The target is a putative bacterial GTPase-activating protein.

Target sequence: MPFKSVLLELVGSVPGATGAIIADWEGEAVDQVGPMDDYDLRLVGAHKGIILGNLRAMLDRIGEDDLQEVVISTRDTQTLVVPITADYFLVLTGCRRQLLGKARFALQRCVGILKQEIA

Starting nanobody, numbered sequentially along the chain: QVQLVESGGGLVQAGGSLRLSCAASGFTISKYYLYWYRQAPGKEREWVAAIDLDDDATRYADSVKGRFTISRDNAKNTVYLQMNSLKPEDTAVYYCNVVGPSRGREVLDYWGQGTQVTVSA

This is the structural model for those sequences.
């Protein structure tokens, strides 16, 4: 799959990022890049797929608009999860809190490119 | 023990070419992501180019696409940035960055000291 080059740009554009992964609804990795170990990054993708699916189901039940972004903040890191299409999502992990705006901008650009490549 | 040393910078006329080198010692670059960044005076450091672990993916910033080429020579433990059709806007300090998969307690995220590229009109 020719998505690694787009993920290289994403990770390179966000200082401190530990990984980027494109995954499907069930958390199966489509492609991934970053310093995080491949096994650990696939586990991150799988867990975020489950979370994203539950959030989409909840929003559908209450008649809310489509999910745009999930930010998971821990003491040391931020993880951003954004849908690409109905079937795929993008995870960026290891982001620092003070760089969240930069991460969002880079993610938005990356999602735009990936939508055209996947569609 | 671990070092990254950039070289190949200098003064060049617009339209000219330079090849930057980043020689690594103390580790092998074949297992790592390789990046080039640059920082112009008064601006934030920006990403320029990247190549993945296996050399099967490269990516370039829009401002340099088609003019710059990143490559790796594992035998020489060196990463290169070939810069063609240089413009005054390419004037900056160029930095090599090597990033390894994090395992255990050590994460290899090393930067060189930079090499100056100046492009005159």
């Amino acid at each position: 799959m020719p998505f690694k080059s787009v993920l290289l740009e994403l990770v390179g554009s966000v200082p401190g990022a530990t990984g980027a992964i494109i995954a499907d609804w069930e958390g199966e990795a489509v492609d991934q890049v970053g310093p995080m170990d491949d096994y650990d990054l696939r586990l991150v993708g799988a867990h975020k797929g489950i979370i994203l699916g539950n959030l989409r189901a909840m929003l559908d039940r209450i008649g809310e608009d489509d999910l745009q972004e999930v930010v998971i903040s821990t003491r040391d890191t931020q993880t951003l999860v954004v849908p690409i299409t109905a079937d795929y999502f993008l995870v960026l992990t290891g982001c620092r809190r003070q760089l969240l705006g930069k991460a969002r901008f880079a993610l938005q650009r990356c999602v735009g490119i990936l939508k055209q490549e996947i569609a | 023990q671990v070092q990254l040393v950039e070289s190949g910078g200098g003064l060049v006329q617009a339209g000219g070419s330079l090849r930057l080198s980043c020689a690594a010692s103390g580790f092998t670059i074949s297992k790592y992501y390789l990046y080039w960044y640059r920082q112009a005076p008064g601006k934030e450091r920006e990403w320029v180019a990247a190549i993945d672990l296996d050399d099967d993916a490269t990516r370039y910033a829009d401002s340099v696409k088609g003019r710059f080429t990143i490559s790796r020579d594992n035998a020489k433990n060196t990463v290169y940035l070939q810069m063609n059709s240089l413009k005054p806007e390419d004037t900056a300090v160029y930095y090599c960055n090597v990033v390894g998969p994090s395992r255990g307690r050590e994460v290899l995220d090393y930067w060189g000291q930079g090499t100056q590229v100046t492009v005159s009109a």

All structures and binding outcomes here are computer predictions, and none has been measured.

## Round 1: D52N + R59N

Both changes are in the binder's CDR2. Asp52 rests against target Leu8, while Arg59 lies along the target helix at Ser5, Val6 and Glu9, forming a salt bridge with Glu9.

Predicted binding is much weaker, and the starting nanobody remains the working design. The variant has no reliable pose to read contacts from. Asn is short and neutral, so losing Arg59's reach and charge is a plausible cause, though D52N may contribute.

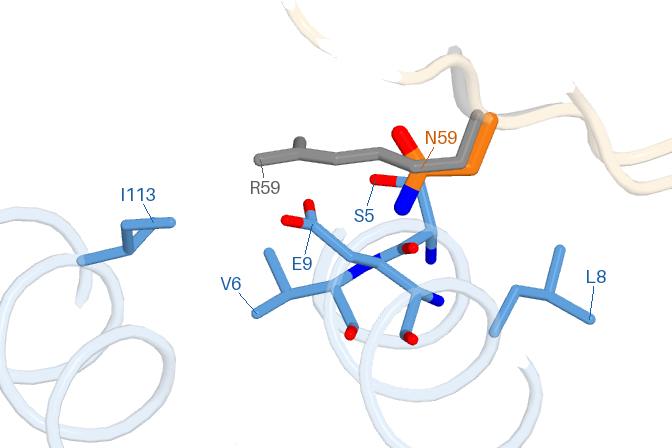
R59N overlaid on the earlier pose near target Ser5, Val6 and Glu9, with the old side chain gray, the new one orange and target residues blue. Only one of the repeated predictions is pictured each time, with dashes for its possible hydrogen bonds; only those that persist from model to model count as bonds in the text.

## Round 2: Y33F + P101G

The binder's Tyr33, in CDR1, packs against target Leu8, Val33 and Gly34 and hydrogen-bonds to the Gly34 backbone. Pro101, in CDR3, only grazes target Pro35 and Met36.

The pair weakens predicted binding sharply and is dropped. No convincing complex emerges. Phe keeps the ring but lacks the hydroxyl for that hydrogen bond, and Gly may loosen CDR3. Either could be responsible.

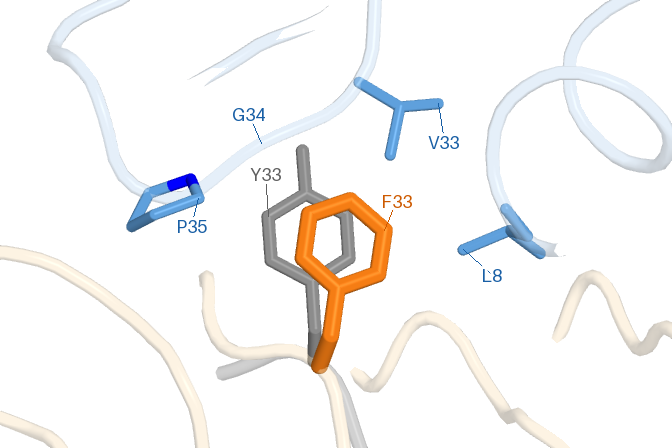
Y33F overlaid on the earlier pose, beside target Leu8, Val33 and Gly34.

## Round 3: Y35S

Tyr35, also in the binder's CDR1, lies against Gly12 in a target helix.

Predicted binding becomes far weaker, so Tyr stays. The variant cannot be placed with confidence. Glycine leaves an open patch on a helix that a broad ring can cover, and Ser is probably too small to do that.

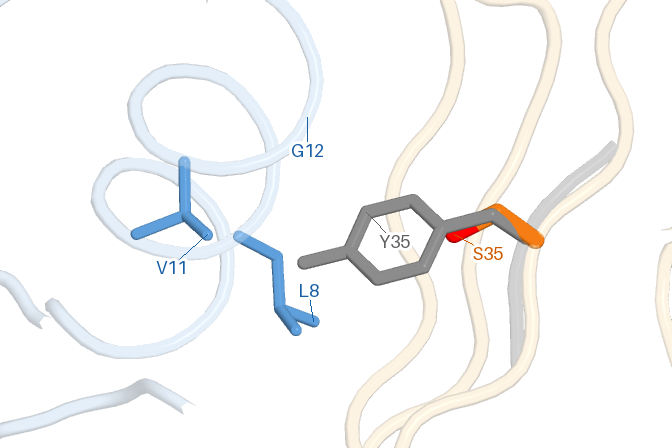
Y35S overlaid on the earlier pose, near target Leu8, Val11 and Gly12.

## Round 4: G100A + S102K

In the binder's CDR3, Gly100 brushes target Pro35, and Ser102 makes a main-chain hydrogen bond with the same proline.

With both changes, predicted binding is much weaker, and neither is kept. The pose is uncertain. Lys could in principle make the same backbone bond, so altered loop shape or crowding seems a likelier explanation, perhaps because Ala cannot bend as Gly does.

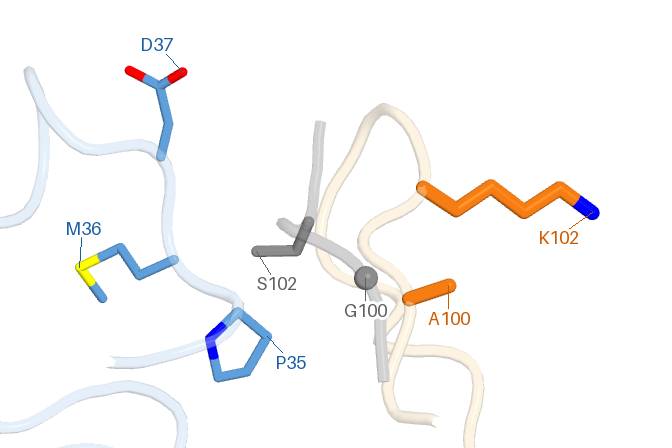
G100A + S102K overlaid on the earlier pose, by target Pro35, Met36 and Asp37.

## Round 5: Y33N + D52W

The binder's Tyr33 and Asp52 both touch target Leu8, and Tyr33 also reaches target Val33 and Gly34.

Much weaker predicted binding leaves the working design as it is. No dependable pose is found. Asn gives up the ring's packing surface, while Trp may be too bulky for the space beside Leu8. The two effects cannot be separated.

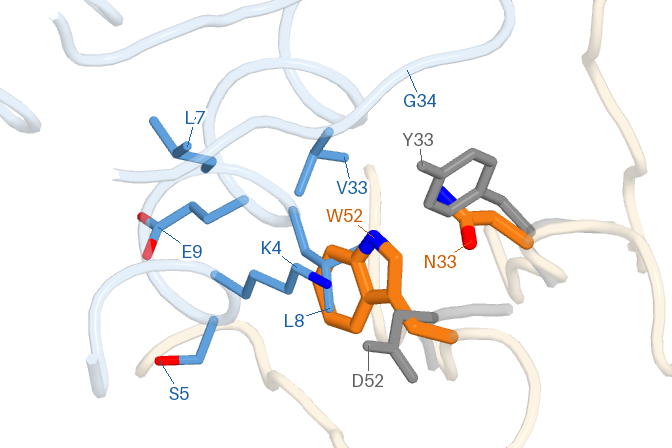
Y33N + D52W overlaid on the earlier pose, around target Leu8, Val33 and Gly34.

## Round 6: Y33S

This time the binder's Tyr33 changes alone, testing its packing on target Leu8, Val33 and Gly34 and its hydrogen bond to Gly34.

Predicted binding falls a long way, and Ser is discarded. With no settled pose the reason is an inference, but the loss belongs to this position. Ser has a hydroxyl, yet probably cannot reach Gly34 or fill the space the ring leaves.

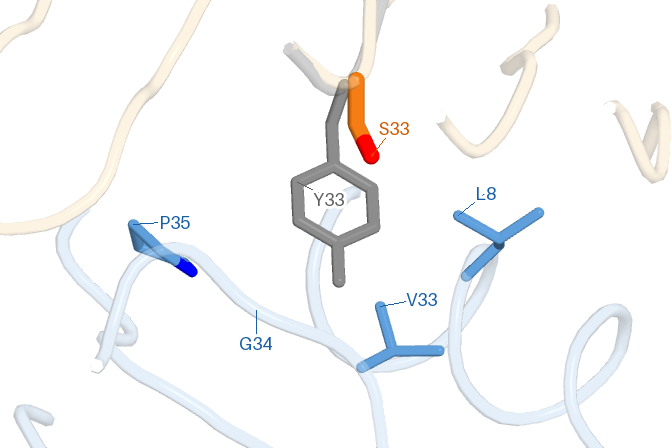
Y33S overlaid on the earlier pose, facing target Leu8, Val33 and Gly34.

## Round 7: Y35L

Leu replaces the binder's Tyr35, the ring over target Gly12.

The result is far weaker predicted binding, with no trustworthy pose, so the change is not kept. Hydrophobicity alone seems insufficient here. A branched side chain probably cannot lie against glycine as closely as a flat ring does.

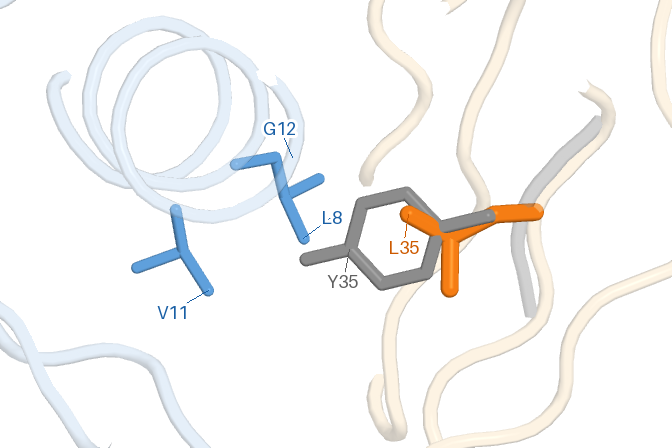
Y35L overlaid on the earlier pose, next to target Val11 and Gly12.

## Round 8: Y33D + R103Q

The binder's Tyr33 sits against target Leu8, Val33 and Gly34, whereas Arg103 in CDR3 has no consistent contact with the target.

Predicted binding is much weaker, and both changes are set aside. The complex is poorly defined. Suspicion falls on Y33D, which would put a negative charge against nonpolar side chains, although R103Q is not tested alone.

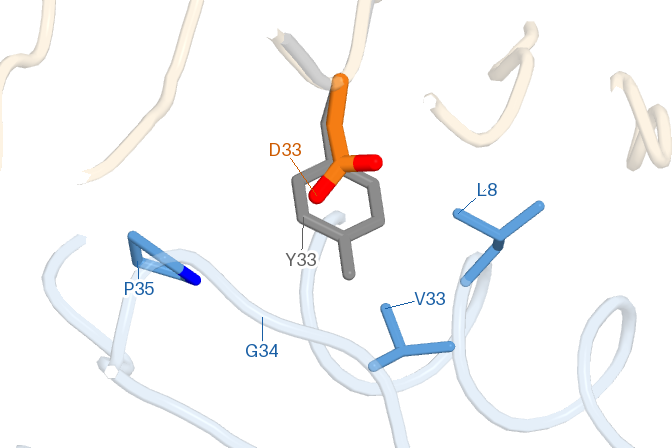
Y33D overlaid on the earlier pose, near target Leu8, Val33 and Gly34.

## Round 9: G100R + P101A

The binder's Gly100 and Pro101 both skim target Pro35, with Pro101 also just reaching target Met36.

Predicted binding drops steeply, so the working design stands. There is no reliable pose, and such light contacts do not explain the loss. Gly allows unusual backbone angles and Pro restricts them, so replacing both may reshape CDR3.

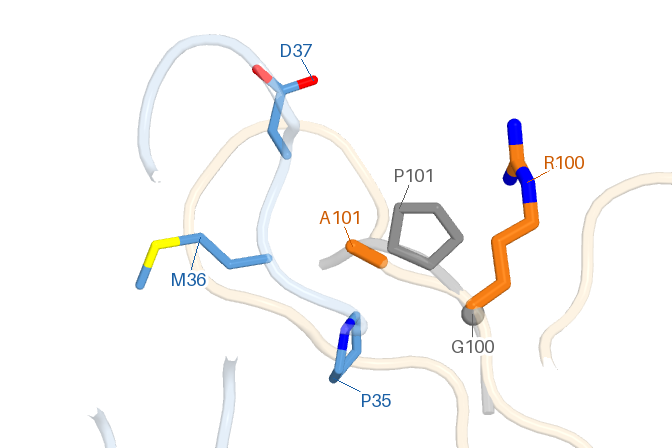
G100R + P101A beside target Pro35, Met36 and Asp37.

## Round 10: Y35L + R103N

Leu again replaces the binder's Tyr35 over target Gly12, now alongside a change at Arg103, which makes no lasting target contact.

This variant also has much weaker predicted binding and is dropped. Its placement is unresolved. Y35L alone caused a large loss in round 7, so the result says little about R103N beyond its not rescuing that loss.

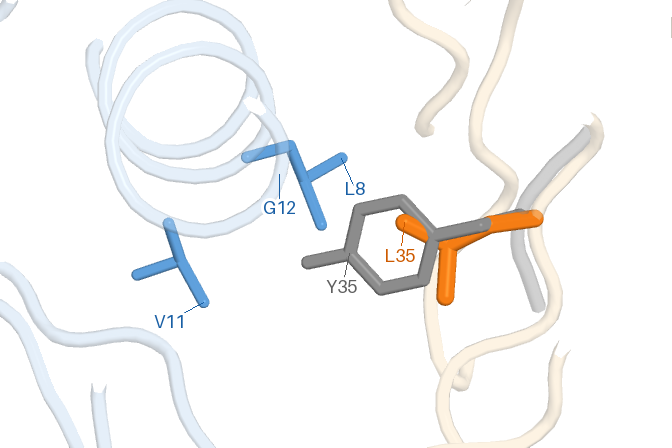
Y35L overlaid on the earlier pose, with target Leu8, Val11 and Gly12.

## Round 11: D52Y + S102M

The binder's Asp52 touches target Leu8, and Ser102 bonds through its backbone to target Pro35.

Together the changes make predicted binding far weaker, and neither carries forward. No credible pose results. Each puts a larger side chain at the interface, so crowding is possible at either site. Tyr at 52 echoes Trp in round 5, but neither is tried in isolation.

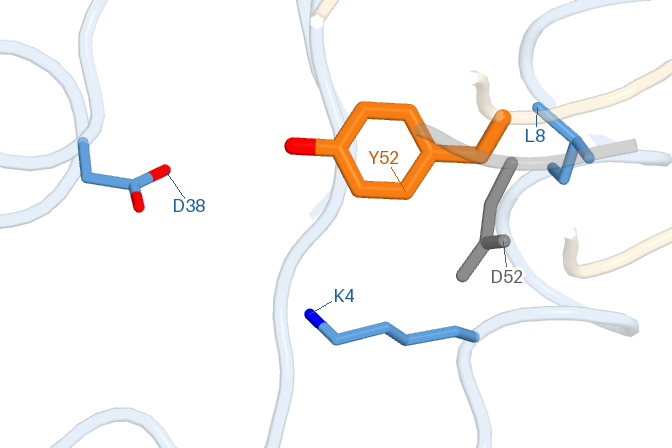
D52Y near target Lys4, Leu8 and Asp38.

## Round 12: Y35F

This change removes just the hydroxyl from the binder's Tyr35, which packs on target Gly12.

Predicted binding is stronger, and Y35F enters the working design. Phe35 still covers Gly12. Elsewhere, binder Tyr37 picks up packing on target Pro15, and binder Ala57 loses its packing on target Lys4. Taken with Ser and Leu, this suggests the ring is what matters. The hydroxyl made no evident hydrogen bond to the target and may have been costly to bury.

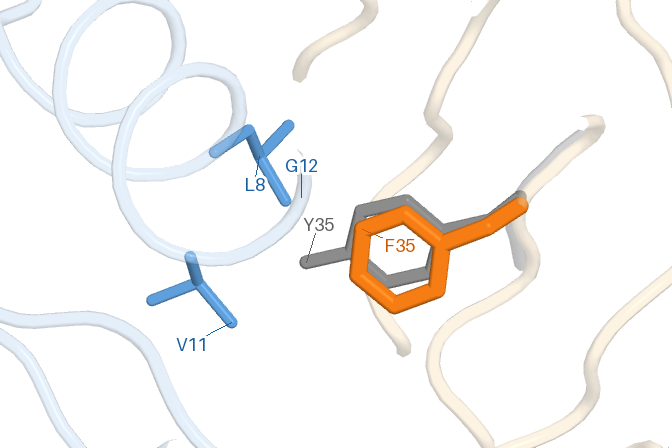
Y35F beside target Leu8, Val11 and Gly12.

## Round 13: Y33L + F35Y

Leu replaces the binder's Tyr33 at target Leu8, Val33 and Gly34, while Phe35, over target Gly12, returns to Tyr.

Predicted binding is much weaker, so the working design keeps Tyr33 and Phe35. No firm pose is obtained. The reversion undoes the previous gain, but the starting design docked with Tyr35, which points to Y33L as the larger problem. Leu offers neither a ring nor a side-chain hydrogen bond.

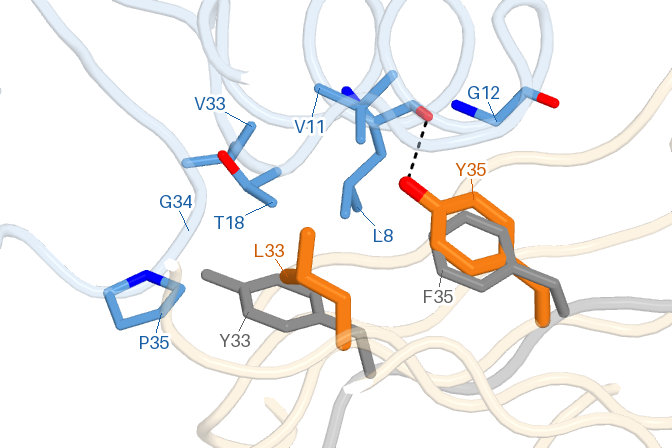
Y33L + F35Y among target Leu8, Gly12, Val33 and Gly34.

## Round 14: Y33N + A57L

The binder's Tyr33 still holds target Leu8, Val33 and Gly34. Ala57, in CDR2, now only brushes target Lys4, Ser5 and Leu8.

Far weaker predicted binding rules out the pair, and the docking is uncertain. Losing Tyr33 is probably enough to explain it, so whether position 57 can accommodate Leu remains open.

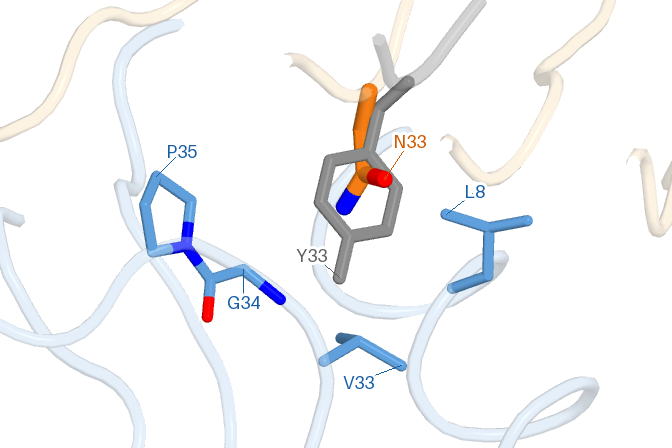
Y33N near target Leu8, Val33 and Gly34.

## Round 15: Y33G + S102N

These changes remove the binder's Tyr33 side chain from target Leu8, Val33 and Gly34, and alter Ser102, the starting design's backbone partner for target Pro35.

Predicted binding weakens greatly, and the working design is unchanged. No clear pose is available. Gly would leave a gap where the ring sat, which could mask any effect of S102N.

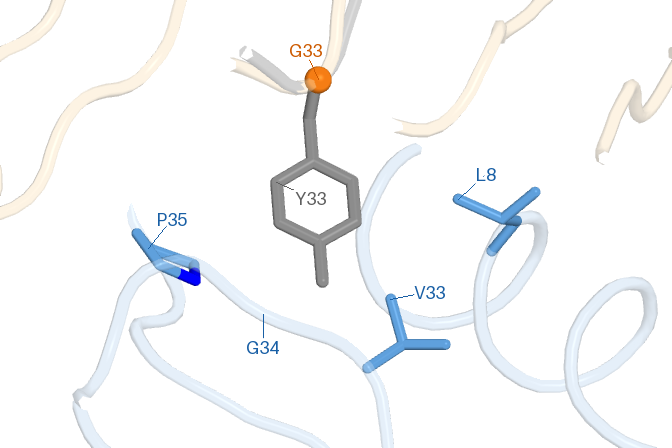
Y33G overlaid on the earlier pose, by target Leu8, Val33 and Gly34.

## Round 16: D56P

Asp56, in the binder's CDR2, makes only glancing contact with target Lys4.

Predicted binding is weaker, so Asp is retained. Pro56 has no consistent target contact. The change removes a negative charge near a lysine and constrains the loop's backbone, and either could account for the decline.

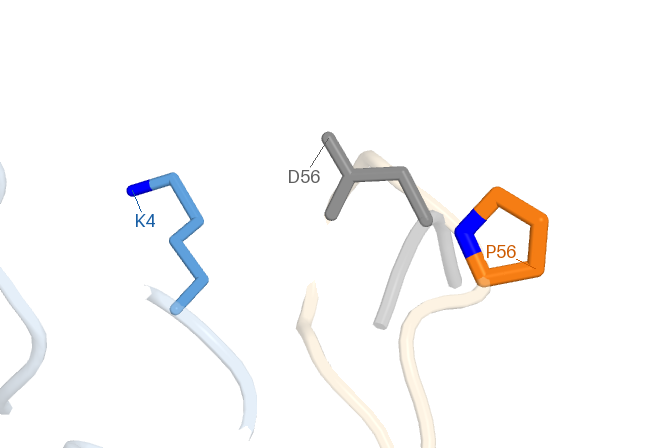
D56P near target Lys4.

## Round 17: T58L + P101S

The binder's Thr58, in CDR2, lightly touches target Ser5 and Leu8. Pro101 in CDR3 just reaches target Pro35.

The pair gives stronger predicted binding, and both changes join Y35F in the working design. Leu58 remains a marginal contact, but the Ser101 side chain hydrogen-bonds to the backbone of Pro35. Binder Arg105 now packs on target Asp37 and forms a salt bridge with target Asp40, while binder Ala57 regains its packing on target Lys4. The contacts suggest a better-seated CDR3, though neither change can be credited alone.

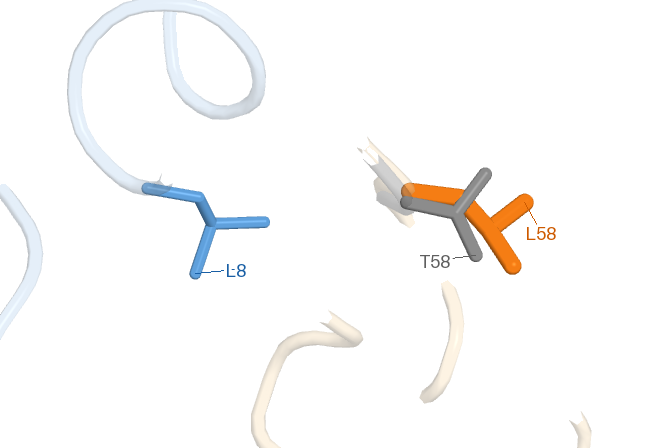
T58L beside target Leu8.

## Round 18: D52S + V99Q

The binder's Asp52 packs against target Leu8, and Val99 in CDR3 packs against target Pro35.

Predicted binding is stronger, and the working design takes both changes. Ser52 and Gln99 keep the same partners. Binder Asp56 gains a salt bridge with target Lys4, and binder Arg59 adds packing on Leu8. Ser101 now bonds to Pro35 through its backbone instead of its side chain, and binder Tyr37 loses its packing on target Pro15. A small, neutral residue may suit the nonpolar Leu8 better than Asp and let CDR2 settle closer, but V99Q may share the credit.

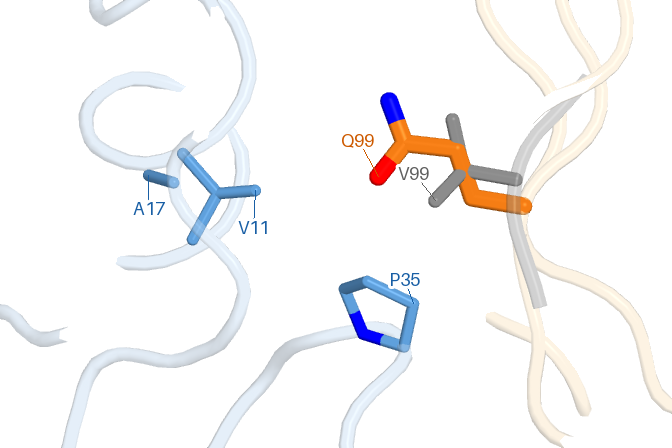
V99Q near target Val11, Ala17 and Pro35.

## What this target wants from a binder

The best design is the one from round 18. It carries Y35F + D52S + T58L + V99Q + P101S, with a confidently modelled interface and much stronger predicted binding than the start.

Final sequence: QVQLVESGGGLVQAGGSLRLSCAASGFTISKYYLFWYRQAPGKEREWVAAISLDDDALRYADSVKGRFTISRDNAKNTVYLQMNSLKPEDTAVYYCNVQGSSRGREVLDYWGQGTQVTVSA

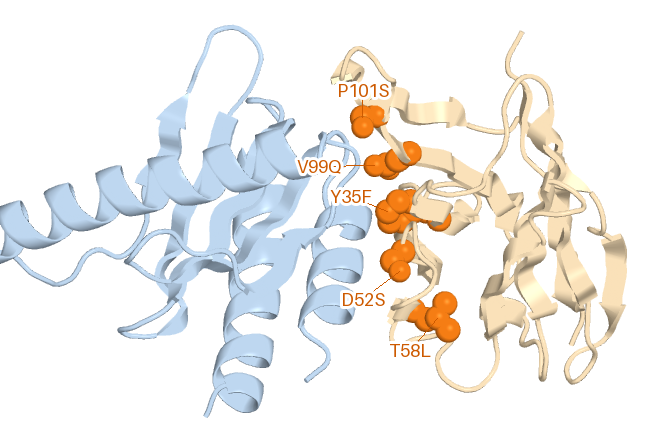
The final complex, with the target pale blue, the binder pale orange and side chains that differ from the start as orange spheres.

The predictions favor two aromatic anchors in the binder's CDR1. Position 33 wants Tyr, which packs on target Leu8, Val33 and Gly34 and hydrogen-bonds to the Gly34 backbone. Every variant replacing it has much weaker predicted binding, though most carry a second change. Position 35 wants a flat ring over target Gly12, with Phe preferred to Tyr. The binder's framework residues Tyr37 and Trp47 also pack on that glycine.

Near target Leu8, the favored design has small binder residues: Ala50, Ser52 and Ala57. Opposite charges pair up around this core, with binder Asp56 meeting target Lys4, Arg59 meeting Glu9, Arg105 meeting Asp40, Glu44 meeting Lys102 and Asp62 meeting Arg109. The last two pairs are never tested. The binder's CDR3 holds target Pro35 through packing by Gln99 and Val107 and a backbone hydrogen bond from Ser101.

The predictions argue against losing Tyr33, putting Ser or Leu at 35, or putting Pro at 56. On the less certain evidence of paired changes, they also discourage bulky aromatics at 52, removing Arg59, and replacing Gly100 or Ser102.